# A nanobody against a ketosteroid isomerase-like protein

The target was a ketosteroid isomerase-like protein from *Geodermatophilus tzadiensis*.

Target sequence: MGLEQLVVDFFGRVRAGDRVGARALWAPDAVWHITGSHHLTGDHRIDAYLDLLGEWFRDHPDYRGEWVSSQSHGDDFVVVHARTTGGDRPGTATVLLVYRVADGLLQEGWALFADPRYPA

Starting nanobody, numbered sequentially: QVQLQESGGGLVQAGDSLRLSCAASGRNFIVVLMGWFRQAPGKEREFVAASGIYTSYADSVKGRFTISRNNAKNTVYLQMNSLKPEDTAVYYCVAYTLERNPRTGNNILREYWGQGTQVTVSS

Modelled complex:
């Protein structure tokens, strides 16, 4: 199983609304980081982050993410280039998603938005 | 490109069983996650079951539905037992793949949906 397949499985479960299945792919103490200077910026325990994602998709049914490309780096990182549309603003936004993997589980993740005020 | 072919829907009585199947076909892809959603008239689409690194079910179908997968055929099955009128919906197969862009060498996630198959459970 490649590192990128773990991330694809996670993405698919989030899109499917499979909260329990999505959580199972992360280590118990996993953390998600959102960079920038907006109201969601900060470090989130993975349970809190998954709750934020669920609320976001419920509140923004027009929100779309397009997976432009991905690469694995070494044995422990996956980088995803994505473009998003919908939600609270018109147009598209570029985001880089970085995942750290160890022991077959997602350990840590980062959302790096090209506009540091996004997703406001 | 990947295509999904669904089959197995129909009209049954409460308490009956049905088995849905969905096959993914195409070239140069890895199917990572396959699953099923359903949508009843006037309701939001809801998750039913998924098979990937782990198998998971919505609470409403646990113990009654079983998802299984034949990886050699890229085919997923949904065995639906003890059907209830509340299970009436259009059932959609979904697949999430990892595909390589031959021009750039980058990997791409794709999402594919089947056409849907009607399951109707009469009381």
């Amino acid at each position: 199983m490649g590192l990128e397949q773990l991330v694809v499985d996670f993405f698919g479960r989030v899109r499917a609304g499979d909260r329990v299945g999505a959580r199972a792919l992360w280590a118990p103490d996993a953390v998600w980081h959102i960079t920038g200077s907006h109201h969601l910026t900060g470090d989130h325990r993975i349970d809190a982050y998954l709750d934020l994602l669920g609320e976001w998709f419920r509140d923004h049914p027009d929100y779309r993410g397009e997976w432009v490309s991905s690469q694995s780096h070494g044995d422990d990182f996956v980088v995803v280039h994505a473009r998003t549309t919908g939600g609270d603003r018109p147009g598209t936004a570029t985001v880089l998603l970085v995942y750290r993997v160890a022991d077959g589980l997602l350990q840590e993740g980062w959302a790096l938005f090209a506009d540091p005020r996004y997703p406001a | 490109q990947v295509q999904l072919q669904e089959s197995g829907g129909g009209l049954v009585q409460a308490g009956d069983s049905l088995r849905l199947s969905c096959a993914a076909s195409g070239r140069n892809f890895i199917v990572v996650l396959m699953g099923w959603f359903r949508q009843a008239p006037g309701k939001e689409r809801e998750f039913v079951a998924a098979s990937g690194i782990y198998t998971s079910y919505a609470d409403s179908v646990k113990g009654r539905f079983t998802i299984s997968r034949n990886n050699a055929k890229n085919t997923v099955y949904l065995q639906m037992n003890s059907l209830k009128p509340e299970d009436t919906a259009v059932y959609y197969c979904v697949a999430y793949t990892l595909e390589r862009n031959p021009r750039t060498g980058n990997n791409i996630l794709r999402e594919y949906w089947g056409q849907g198959t009607q399951v109707t459970v009469s009381s």

All structures here were predicted, and every outcome was computed from them rather than measured.

## CDR2 and CDR3 around target residues 12 to 25

The first design made the swap S56->A in the binder's CDR2, where serine hydrogen-bonded to target R13 and D18. It ranked far lower than the start. No reliable binding pose emerged, probably because alanine lacks the hydroxyl that served both charged partners.

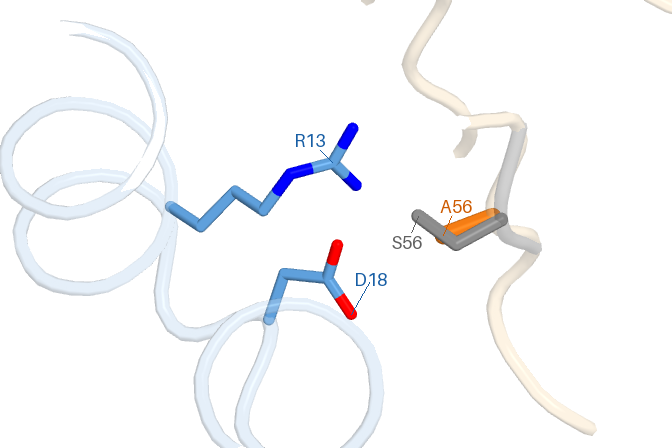
S56->A near target R13 and D18, with the old side chain gray, the new one orange and target residues blue. Each close-up shows one of several predicted models, with close polar atoms joined by dashes; the text counts only contacts that most of the models share.

In CDR3, Y96->S replaced a tyrosine that lay against target G12 and R15. The swap was predicted to be very harmful, leaving the binder's placement uncertain. Glycine exposes helix surface that a long side chain can cover, and serine was probably too short.

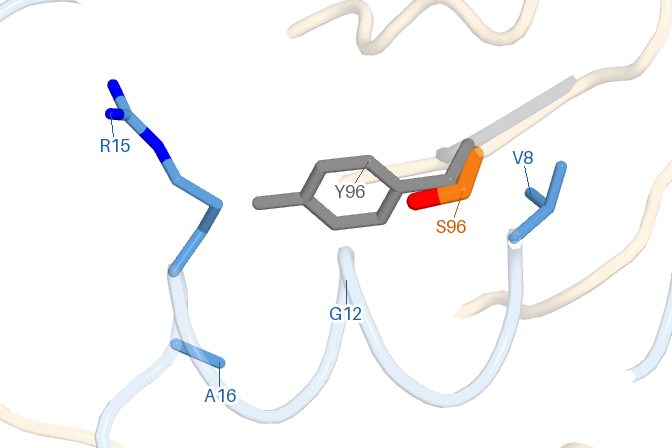
Y96->S beside target V8, G12, R15 and A16.

Y54->H changed a CDR2 residue that rested on target A24 and L25 and made a backbone hydrogen bond to R13. This ranked higher and became the best design so far. Histidine kept those contacts, added packing against R13 and G21, and hydrogen-bonded to the G21 backbone. A smaller polar side chain may have suited this spot better.

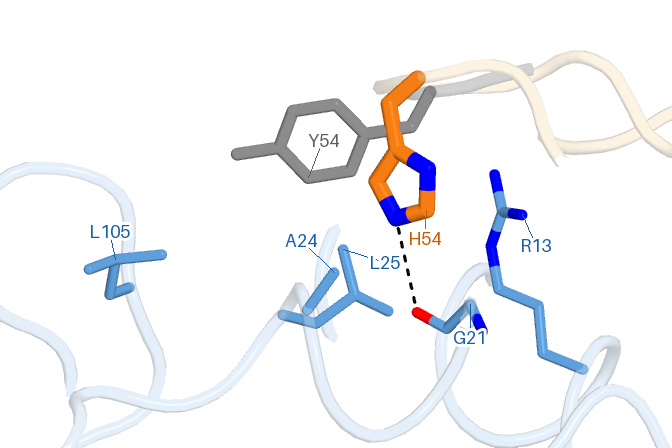
Y54->H among target R13, G21, A24, L25 and L105.

## CDR1 and its partners along the target's first helix

The next design combined L33->F, S51->A and I53->T. Binder L33 had sat on target G12 and R13, while S51 only grazed R13. I53 had touched M1, L6, D9 and L25, with a backbone hydrogen bond to D9. Together the swaps were expected to hurt badly, and the complex could not be modelled with confidence. Crowding at 33 or lost packing at 53 was plausible, but no single swap could be blamed.

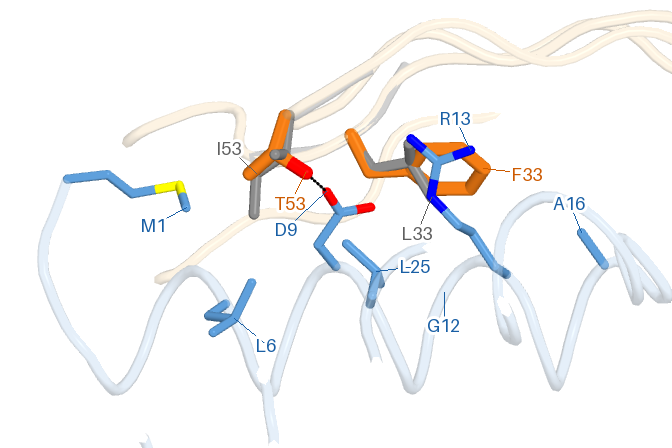
I53->T and L33->F with target M1, L6, D9, G12, R13, A16 and L25.

L33->P altered that same CDR1 contact with target G12 and R13 on its own. The design ranked far lower and had no dependable pose. Proline has less reach than leucine and constrains the backbone, either of which could have spoiled the fit.

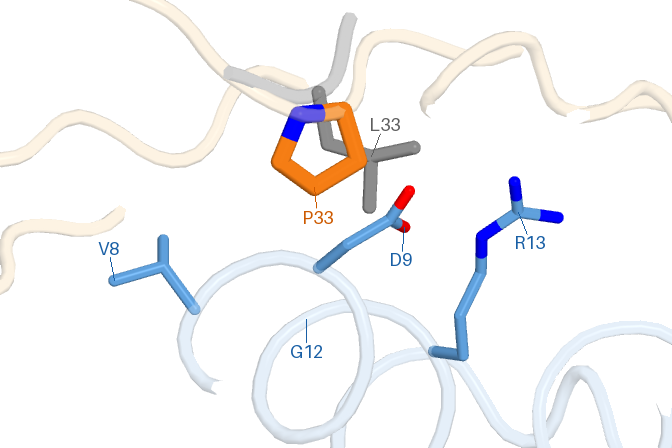
L33->P facing target V8, D9, G12 and R13.

Another design joined L33->S to the CDR3 swaps N107->Q and I108->V. Besides the leucine's contact with target G12 and R13, this changed N107, which hydrogen-bonded to E4 and, through backbone, to W67 and S70. I108 had only brushed W67 and V68. The combination was predicted to be very harmful. The binder adopted another pose, with S33 on target F113, Q107 on F77 and V108 just reaching F77. Disturbing two parts of the interface at once may have released it.

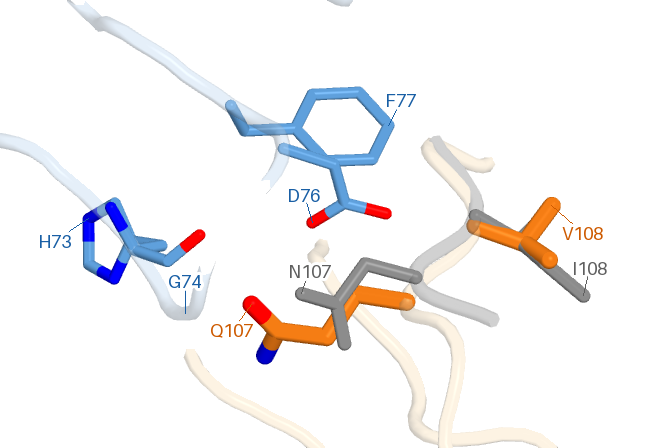
N107->Q and I108->V near target H73, G74, D76 and F77, with the old binder laid onto the new pose.

## Side chains facing target D18, E4 and D9

S56->D put a carboxylate in place of the binder hydroxyl that bonded to target R13 and D18. It ranked far below the best design so far, with no convincing pose. Aspartate could in principle pair with R13, but it probably repelled D18 and could not donate a hydrogen bond to it.

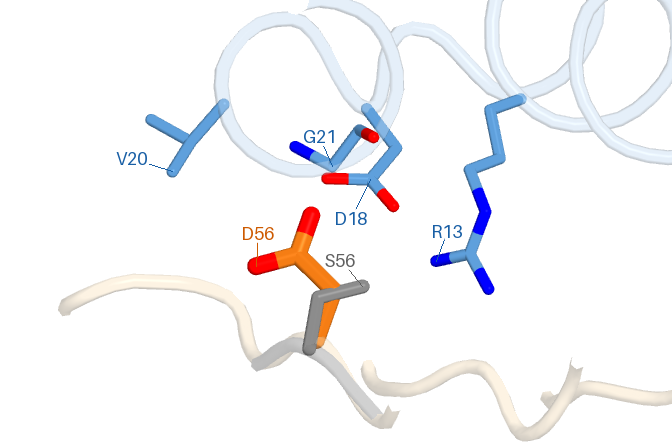
S56->D beside target R13, D18, V20 and G21.

N107->L replaced the binder asparagine that bonded to target E4 and made backbone links to W67 and S70. This was expected to hurt greatly, and the prediction settled on no clear pose. Leucine is similar in size but offers a glutamate no polar partner, which likely mattered.

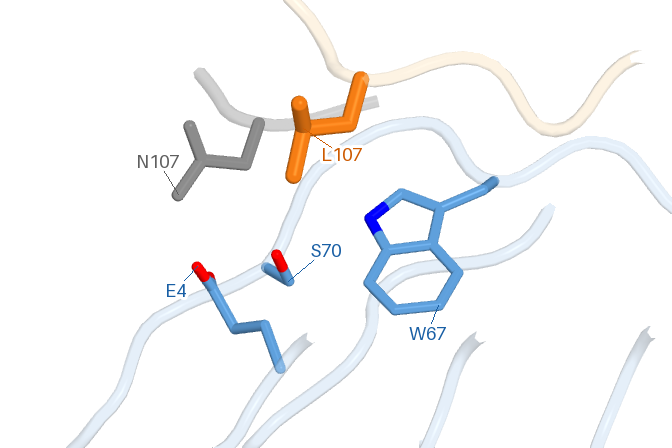
N107->L with target E4, W67 and S70.

I53->R exchanged the CDR2 isoleucine that touched target M1, L6, D9 and L25. The swap was predicted to be helpful and was carried forward alongside H54. Arginine kept M1, L25 and the backbone bond to D9, and it reached the loop residue G104, hydrogen-bonding to its backbone. Binder L98 also gained contact with target V8. Arginine's long stem apparently preserved some packing while its tip found a polar partner.

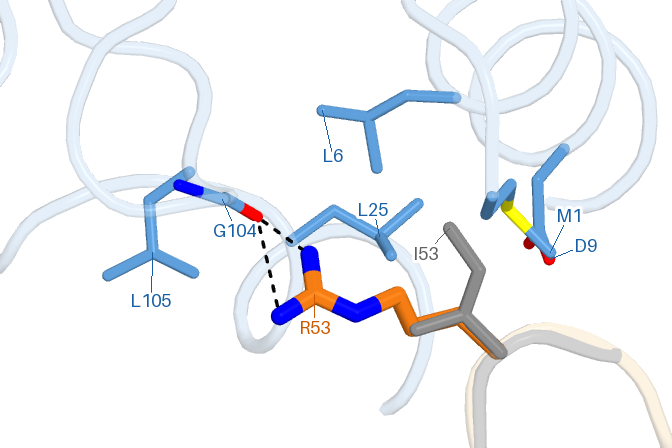
I53->R among target M1, L6, D9, L25, G104 and L105.

## Residues near target V8, L25 and G12

In CDR3, T97->I changed a threonine that made only glancing contact with target V8. The design ranked much lower. Isoleucine had no consistent contact with the target, and binder I108 lost its packing on target W67. The effect was probably indirect, perhaps through the shape of CDR3.

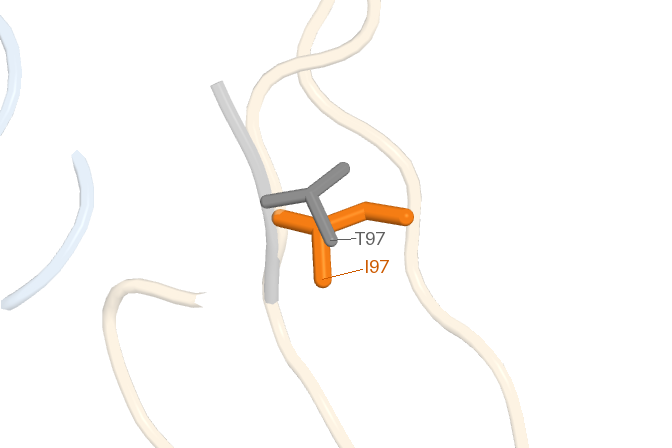
T97->I, with no target residue close enough to be drawn.

R53->Y replaced the binder arginine that lay on target M1 and L25 and bonded to the G104 backbone. This was expected to hurt, and arginine stayed. Tyrosine made the same contacts as the original isoleucine and missed G104, supporting the idea that reaching this loop was useful.

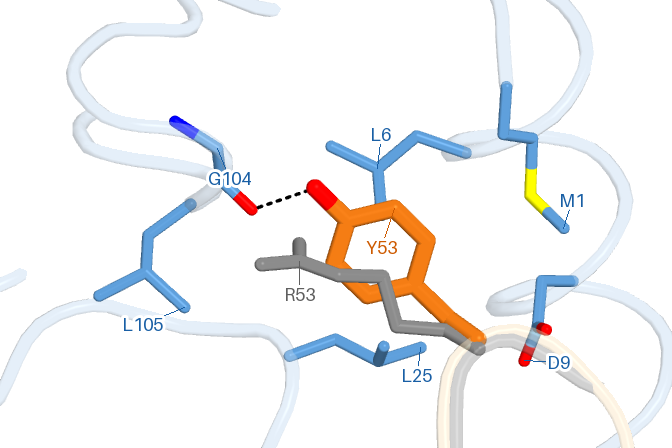
R53->Y with target M1, L6, D9, L25, G104 and L105.

L33->W enlarged the CDR1 side chain covering target G12 and R13. It was predicted to be very harmful. Tryptophan touched D9, G12 and A16 but lost R13. Since every design that replaced L33 fared poorly, the site seemed to need leucine's particular size and shape.

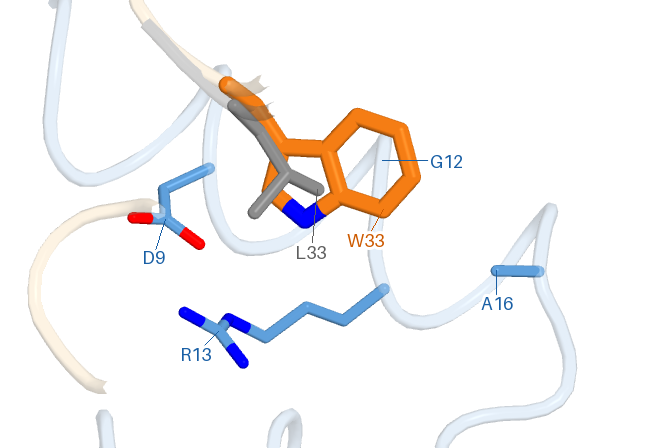
L33->W against target D9, G12, R13 and A16.

## Polar contacts across CDR2 and CDR3

One design combined S56->T, N107->K and L109->Q. Binder S56 had bonded to target R13 and D18, N107 had bonded to E4, W67 and S70, and L109 had rested on V8, F11 and W67. It ranked higher, and all three swaps entered the best design so far.

T56 kept both hydrogen bonds and added packing on target D18. K107 formed a salt bridge with E4 and kept backbone bonding to S70, though not to W67. Q109 retained V8 and W67 but lost F11. Nearby, binder L98 gained contact with target E4, while N106 and I108 engaged V68. The retained hydroxyl and new charge pair were plausible contributors, but no swap was tested alone.

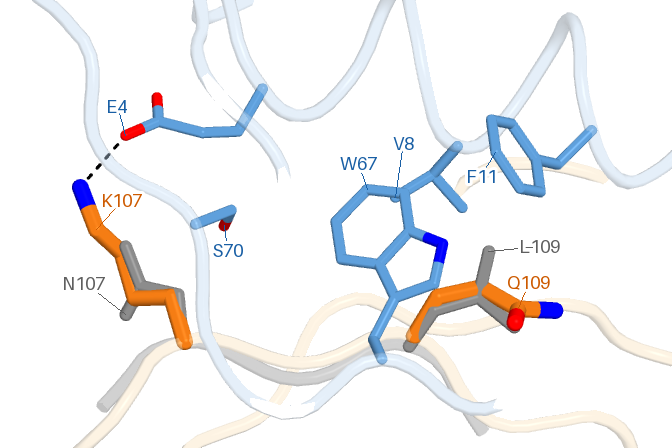
N107->K and L109->Q with target E4, V8, F11, W67 and S70.

Y96->Q replaced the binder tyrosine lying on target G12 and R15. It was predicted to be harmless, and with no gain, tyrosine was kept. Glutamine touched only G12. Its length may have covered the helix where serine could not, although the two were tested in different backgrounds.

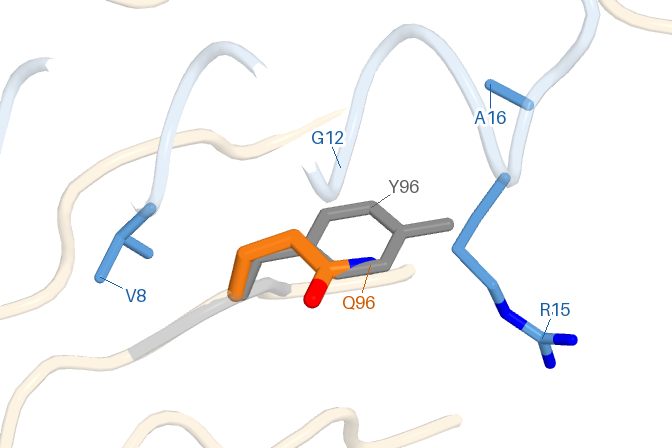
Y96->Q near target V8, G12, R15 and A16.

H54->N changed the binder histidine that touched target R13, G21, A24 and L25 and bonded to the G21 backbone. The design ranked about the same, so histidine remained. Asparagine kept only the backbone bond to R13. Histidine's extra contacts therefore seemed dispensable here and did not fully explain its earlier advantage over tyrosine.

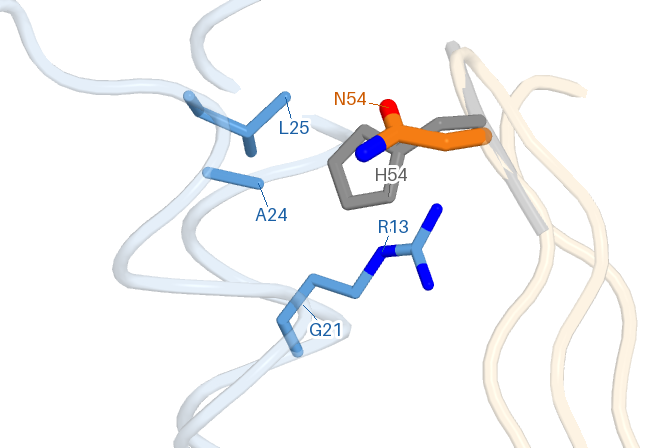
H54->N beside target R13, G21, A24 and L25.

## What the predictions favor

The best design overall carried I53->R, Y54->H, S56->T, N107->K and L109->Q. It ranked far higher than the start and had a confidently predicted interface.

Its sequence: QVQLQESGGGLVQAGDSLRLSCAASGRNFIVVLMGWFRQAPGKEREFVAASGRHTTYADSVKGRFTISRNNAKNTVYLQMNSLKPEDTAVYYCVAYTLERNPRTGNKIQREYWGQGTQVTVSS

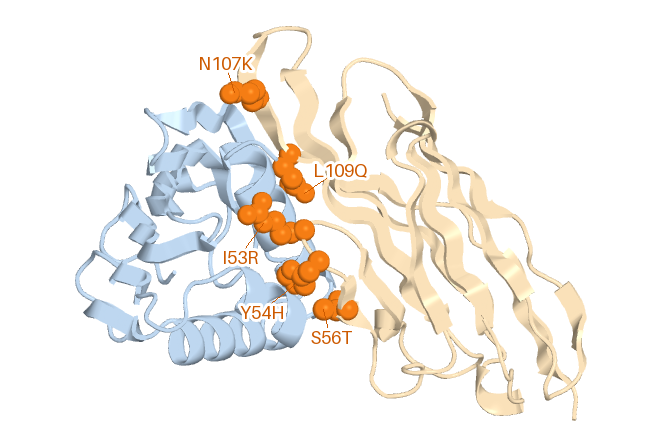
The final complex, with the target pale blue, the binder pale orange and changed side chains as orange spheres.

Along the target's first helix, the predictions favored leucine at binder position 33 and a long side chain, tyrosine or glutamine, at 96, both covering target G12. In CDR2 they favored arginine at 53 to reach target G104, histidine or asparagine at 54, and a small hydroxyl side chain at 56 between target R13 and D18. In CDR3 they favored a hydrogen-bond donor at 107 facing target E4, with lysine appearing in the best combination, where glutamine at 109 lay on target V8 and W67.

The swaps to avoid were proline or bulky rings at 33, serine at 96, tyrosine at 53, alanine or aspartate at 56, and leucine at 107. Threonine at 97 was also worth keeping, despite its slight contact with the target.